Engineer: The site on this DUF3168 domain-containing protein is mostly a face of β-strands, where hydrophobic side chains lie among polar and charged ones. A helical minibinder has to cover the former without stranding the latter.

Target: MSIVAIESALEERLMTLASPPPIAWEDVAFEPTTGQGYLRVHHLHNTPRDFTLVGDAAERLGIFQVDVVWPAGQGKVEAKQMAEQVAALFAPVQSLDAGNHRIDLTRTPSIAGGIPDEGWYTVPVSVNWRAFPA

Starting binder: HHHHRKISRKELRNIMFTGYDFFELVLGPEDFDYSYDEFVDKFEGFTADELVEAFKDFIDEFNDEFGDVIEDETAEELVKYLKYLLGL

Modelled complex:
Amino acid sequence: MSIVAIESALEERLMTLASPPPIAWEDVAFEPTTGQGYLRVHHLHNTPRDFTLVGDAAERLGIFQVDVVWPAGQGKVEAKQMAEQVAALFAPVQSLDAGNHRIDLTRTPSIAGGIPDEGWYTVPVSVNWRAFPA
Amino acid sequence: HHHHRKISRKELRNIMFTGYDFFELVLGPEDFDYSYDEFVDKFEGFTADELVEAFKDFIDEFNDEFGDVIEDETAEELVKYLKYLLGL
């Protein structure tokens, strides 16, 4: 089971945004520019031990978390519009190829309410996925 | 930066959704029988540091009840993400 292939496929899909803001990748140094919005990604996985007990191929599941981080004090519209664009990339009728795996997007991505934090306004977008050997 | 103040319910609803969503994903909606409002209710009345500890305790209780369905590394990442949203 290639976690790297799954993560890369999700990240490559995110990079298809027409005019992406800067992206803070997991475990990569990132310095926000004051006044400029950016995306921050997190991968939340669970190795499905329970599922391997049932079948011959492991199923993985997780959340690809894309946080839209926008300058505070400018209103919420631009941040929420970016969140909607991110969510639209991961509409649930799609599958992604990840090398020897297929990624199913299991439901409409969730867009949380804004979280203010010291000069920033964060709108989390959660992309639920399941992955199977292709 | 206000680590001693209690987190408001509005803040909790925005902060706790990823954890809720993850537990429902792992267990399935038939076995994870909380509405989101019921889930949020469990975490009212805490400061940020207290919320993190309550969330760790919830994960432990969840694993005790359902047979260690959340791996240690995953639990660490869920807690890390919660801390990130709290500014810790």

Analyst: The structures and the direction of every binding change are computed, with no measurement to confirm them. The binder starts with helices 1 and 4 against the strands and a loop beside target N46 and T47. All mutations are in the binder, and each variant is compared with the reference, the best design so far.

Engineer: Would E71D be preferred over the starting design?

Analyst: No, neither is predicted to bind better. In that loop, the shorter aspartate keeps a hydrogen bond to target T47 but gives up packing there and a backbone hydrogen bond to target N46. Those losses seem to cost little, and E71 stays.

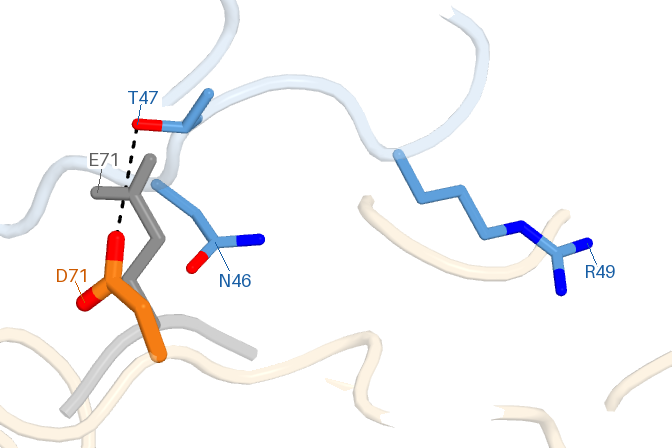
E71D beside target N46, T47 and R49, with the old side chain gray, the new one orange and target residues blue. Throughout, dashed lines are the polar contacts of just the one model drawn; the discussion ignores those that don't recur across predictions.

Engineer: Does the variant with F22Y, I70R and E71I retain less predicted affinity?

Analyst: Yes, far less, and it has no reliable docked structure. In the reference, F22 on helix 1 rests against target L44, H45, N46 and I63, while I70 only grazes target N46. Burying a tyrosine hydroxyl or removing the polar side chain at 71 could hurt, but the mutations can't be judged separately.

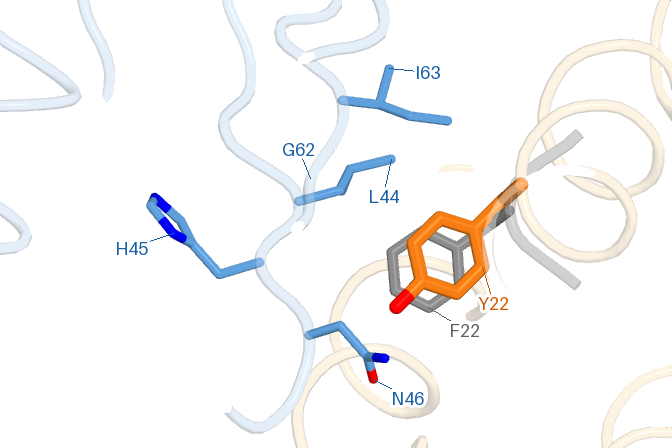
F22Y with target L44, H45, N46 and I63.

Engineer: Quick check on F22H, L25M and E77D together: gain, loss or wash?

Analyst: A predicted loss. H22 hydrogen-bonds to target N46 but lacks the phenylalanine's contact with target L44, H45 and I63. M25 moves from target L61 and G62 to I63 and N128, D77 hardly reaches the target, and binder V69 loses its backbone bond to target N46. Reduced hydrophobic cover is one plausible cause.

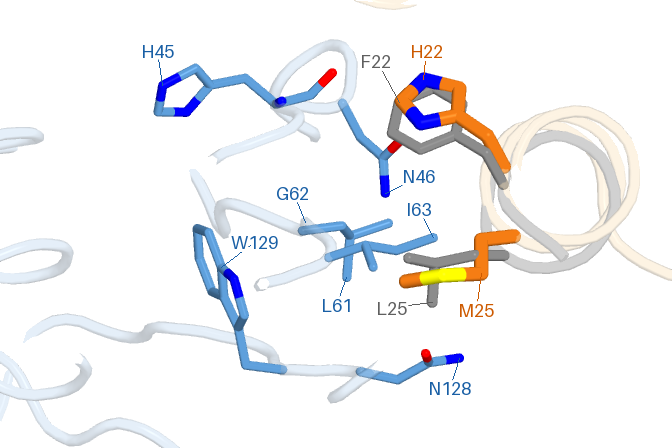
L25M and F22H near target N46, L61, I63 and N128.

Engineer: Does L78F leave binding unchanged?

Analyst: No, predicted binding goes up. On helix 4, leucine only brushes target L44, whereas phenylalanine sits against it, probably filling a hydrophobic gap. Elsewhere, binder L27 gains packing and D31 a salt bridge, both with target R49. This becomes the reference.

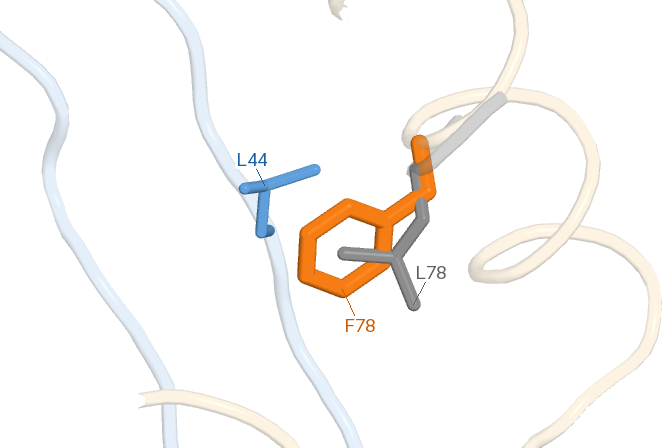
L78F beside target L44.

Engineer: Is F17V an improvement?

Analyst: No, modelled binding is neither better nor worse. This helix 1 position trades contact with target S110 for A112. Binder T18, D21 and E24 gain polar links to target S126, S110 and R107, respectively, while D21, F22 and L27 lose some packing. The changes may cancel, and F17 stays.

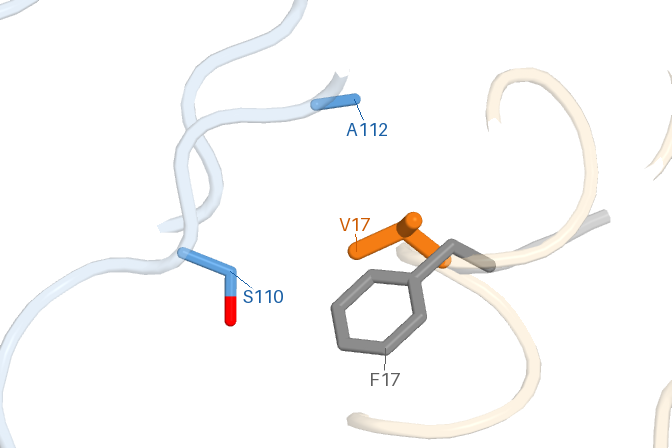
F17V beside target S110 and A112.

Engineer: How does binding shift, if at all, with F78W?

Analyst: It shifts sharply downward in the prediction, with no dependable pose. Phenylalanine fits against target L44, so I infer that tryptophan's larger ring system exceeds the available room.

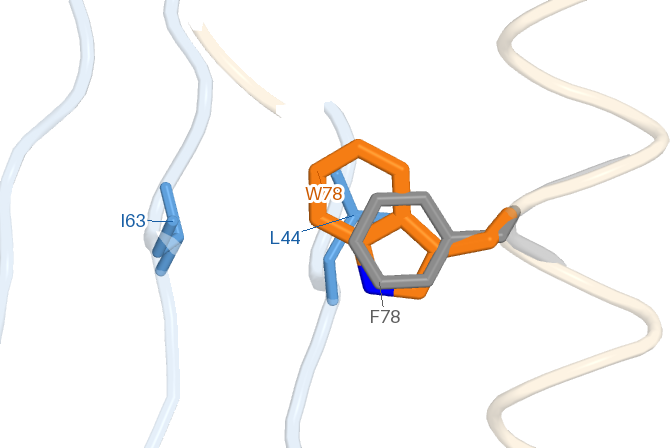
F78W near target L44 and I63.

Engineer: Would F17I be preferred over the reference?

Analyst: No, the reference is predicted to bind better. The polar links seen with valine appear again, but isoleucine only skims target S110 and A112, and binder F22 loses contact with target L44 and H45. Isoleucine may seat less well here than either phenylalanine or valine.

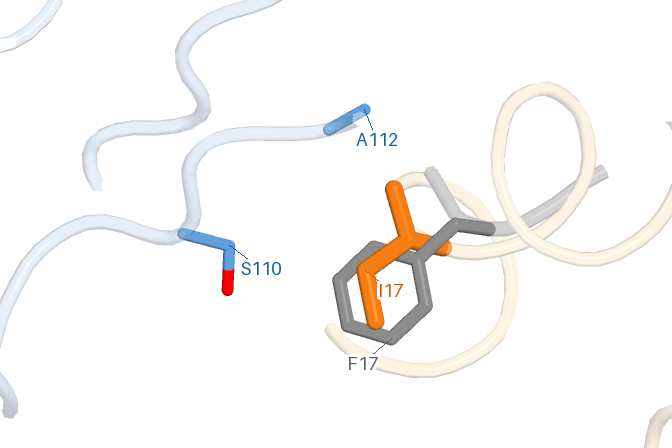
F17I beside target S110 and A112.

Engineer: Does E77K retain less predicted affinity?

Analyst: No, it holds more. E77 on helix 4 puts a negative charge near target E26. Lysine replaces that with a salt bridge and also hydrogen-bonds to the backbone of target H43. Turning repulsion into attraction likely outweighs the packing lost by binder F22 and L85. K77 is carried forward.

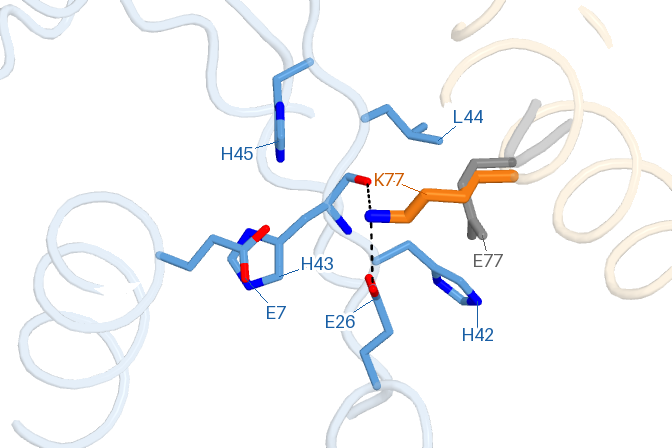
E77K with target E26 and H43.

Engineer: F17V, F78L and Y84R together: gain, loss or wash?

Analyst: A predicted gain, and the new reference. V17 meets target A112, and the restored L78 now touches target L44 properly. On helix 4, R84 lies against target R40 and H42 as tyrosine did, despite sharing R40's charge. Binder F22 and L85 recover their packing on target L44 and I115. No single mutation can take the credit, but phenylalanine at 78 is evidently dispensable in this setting.

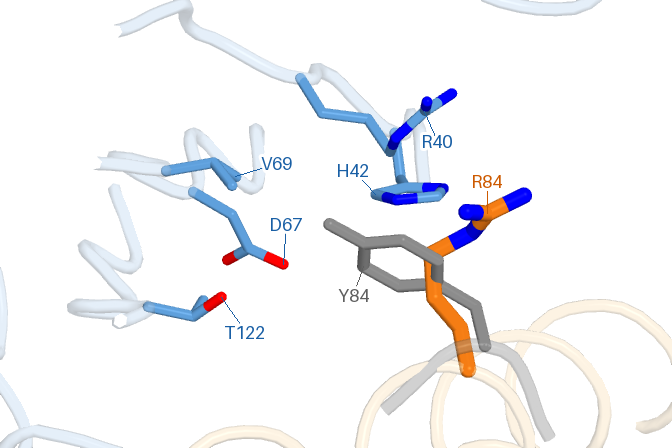
Y84R with target R40, H42 and D67.

Engineer: Does Y81F leave binding unchanged?

Analyst: No, computed binding goes down. The helix 4 ring still rests on target H42 and Q65, but loses the hydrogen bonds to target Q65 and D67, along with packing on D67. The mutation removes only a hydroxyl, which suggests that these polar residues need a partner when covered.

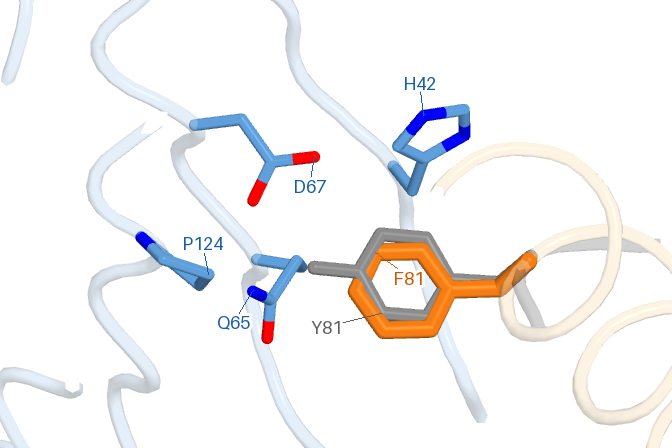
Y81F with target H42, Q65 and D67.

Engineer: Is L27Y with L85S an improvement?

Analyst: No, it is a large predicted regression. Y27 on helix 1 loses leucine's steady contact with target R49, and the small, polar S85 on helix 4 scarcely reaches target I115. Binder F22 also leaves target N46. Either mutation, or both, could be responsible.

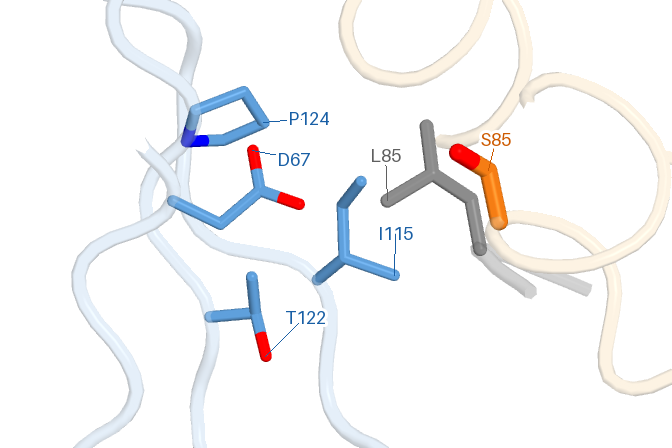
L85S near target I115, T122 and P124.

Engineer: How does binding shift with F23L and F62L?

Analyst: Upward, by prediction, so both enter the reference. These positions, on helices 1 and 3, make no lasting target contact before or after. Binder L27 gains a backbone hydrogen bond to target R49. Repacking within the binder might allow that, but the contacts don't establish a cause.

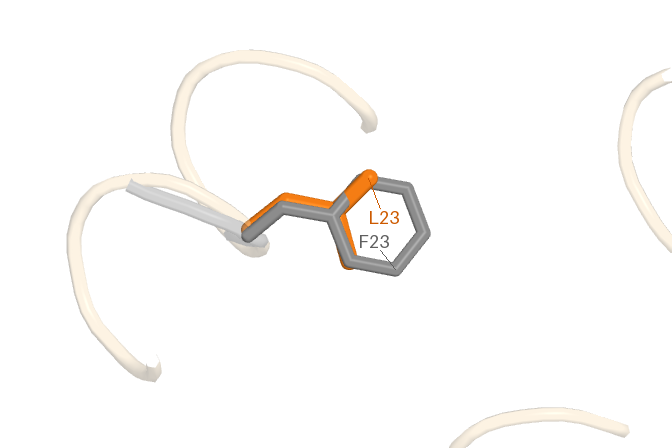
F23L, with no target residue close enough to draw.

Engineer: Would E71H be preferred?

Analyst: No, the reference is expected to bind better. By now E71 hydrogen-bonds to target N46 and T47 and forms a salt bridge with target R60. Histidine merely lies against T47, and binder L27 and D31 lose their polar links to target R49. Since aspartate was tolerated earlier, the negative charge may be what matters.

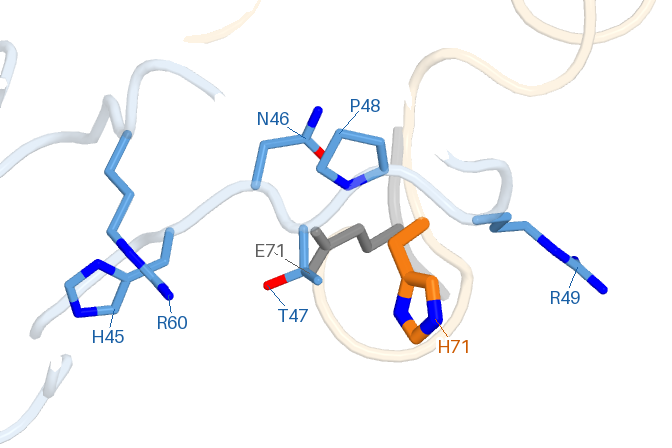
E71H among target N46, T47, R49 and R60.

Engineer: Does the variant with N14Y, L27E and R84Y retain less predicted affinity?

Analyst: Yes, much less, and its placement is unreliable. In the reference, N14 on helix 1 hydrogen-bonds to the backbone of target G113 and G114, an arrangement a bulky tyrosine might disrupt. But L27, which rests on target R49, and R84, on target R40, change too, so the cause is unresolved.

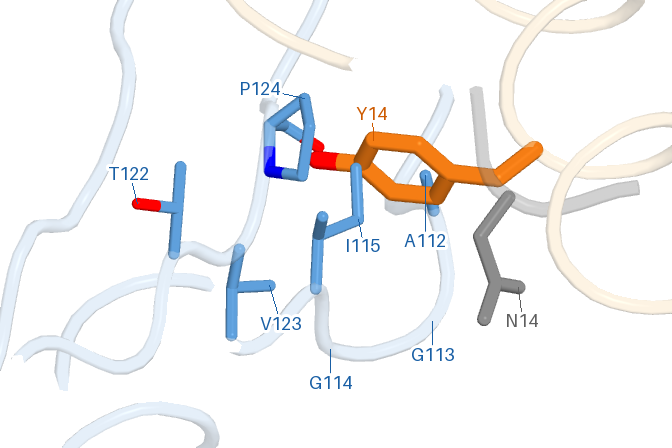
N14Y near target G113, G114 and I115, with the variant laid onto the earlier design's pose.

Engineer: L25M, L78T and Y81W together: gain, loss or wash?

Analyst: A large predicted loss. M25 extends its contact to target I63 and N128, but T78 nearly loses target L44, and W81 keeps a hydrogen bond to target Q65 while leaving D67. Binder V17 also slips off target A112. The lost D67 bond echoes Y81F, though no mutation is isolated here.

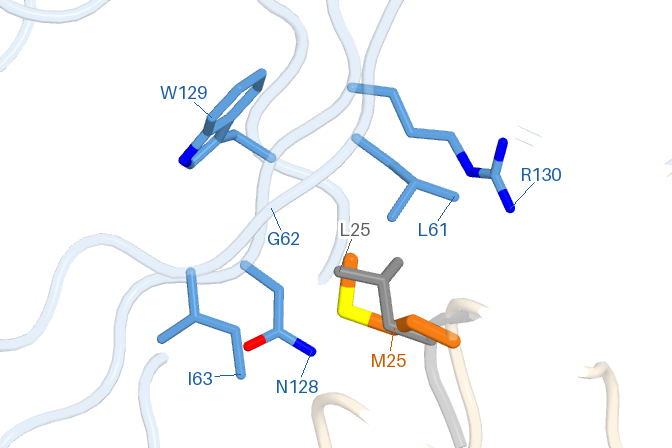
L25M with target L61, G62, I63 and N128.

Engineer: Does T18V leave binding unchanged?

Analyst: Yes, essentially unchanged in the model. The similarly shaped valine keeps helix 1's packing on target Q65 but cannot hydrogen-bond to target Q65 or S126. Shape may count for more than the hydroxyl here, unlike at 81. T18 stays.

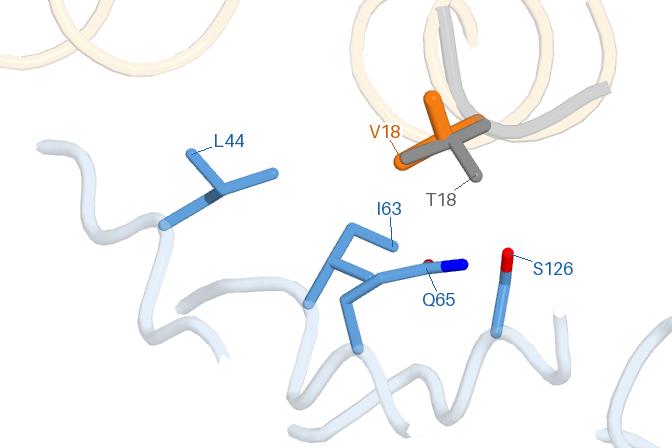
T18V with target Q65 and S126.

Engineer: Is H1N an improvement?

Analyst: No, predicted binding is about the same. Asparagine loses histidine's hydrogen bond and packing with target E118, but a contact from a presumably mobile chain end may be worth little. H1 stays.

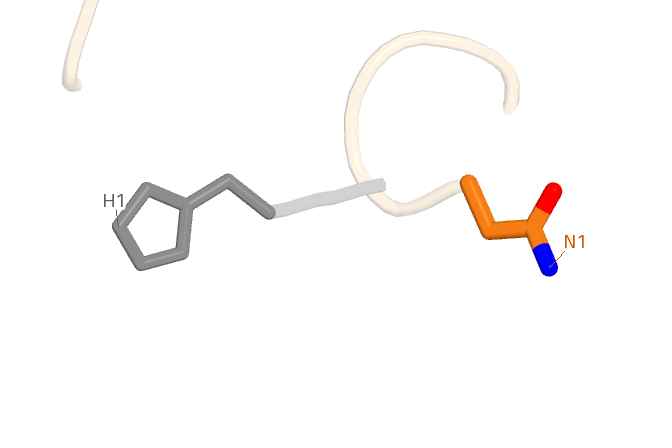
H1N, with the old binder laid onto the new pose and no target residue close enough to draw.

Engineer: Which design comes out best overall?

Analyst: The one carrying F17V, F23L, F62L, E77K and Y84R, with position 78 back to leucine. It is predicted to bind far better than the start, with a confidently modelled interface.

Final binder: HHHHRKISRKELRNIMVTGYDFLELVLGPEDFDYSYDEFVDKFEGFTADELVEAFKDFIDELNDEFGDVIEDETAEKLVKYLKRLLGL

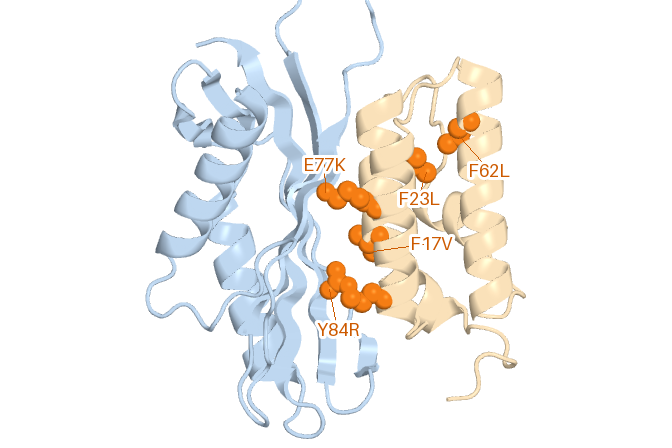
The final complex, with the target pale blue, the binder pale orange and side chains that differ from the start as orange spheres.

Engineer: What does this target want from a binder?

Analyst: The predictions favor hydrophobic cover of target L44 and I63, supplied by binder F22 and by leucine or phenylalanine at 78, with well-matched polar partners around it. The clearest of these are lysine at 77 facing target E26, tyrosine at 81 bonding to target Q65 and D67, and an acid at 71 near target T47 and R60. They also favor keeping binder N14, L25, L27 and L85, although those, like F22, were changed only in combinations. Binder positions 1 and 18 look more forgiving. The predictions argue against tryptophan at 78, isoleucine at 17, histidine at 71, a negative charge at 77 and removing the hydroxyl at 81.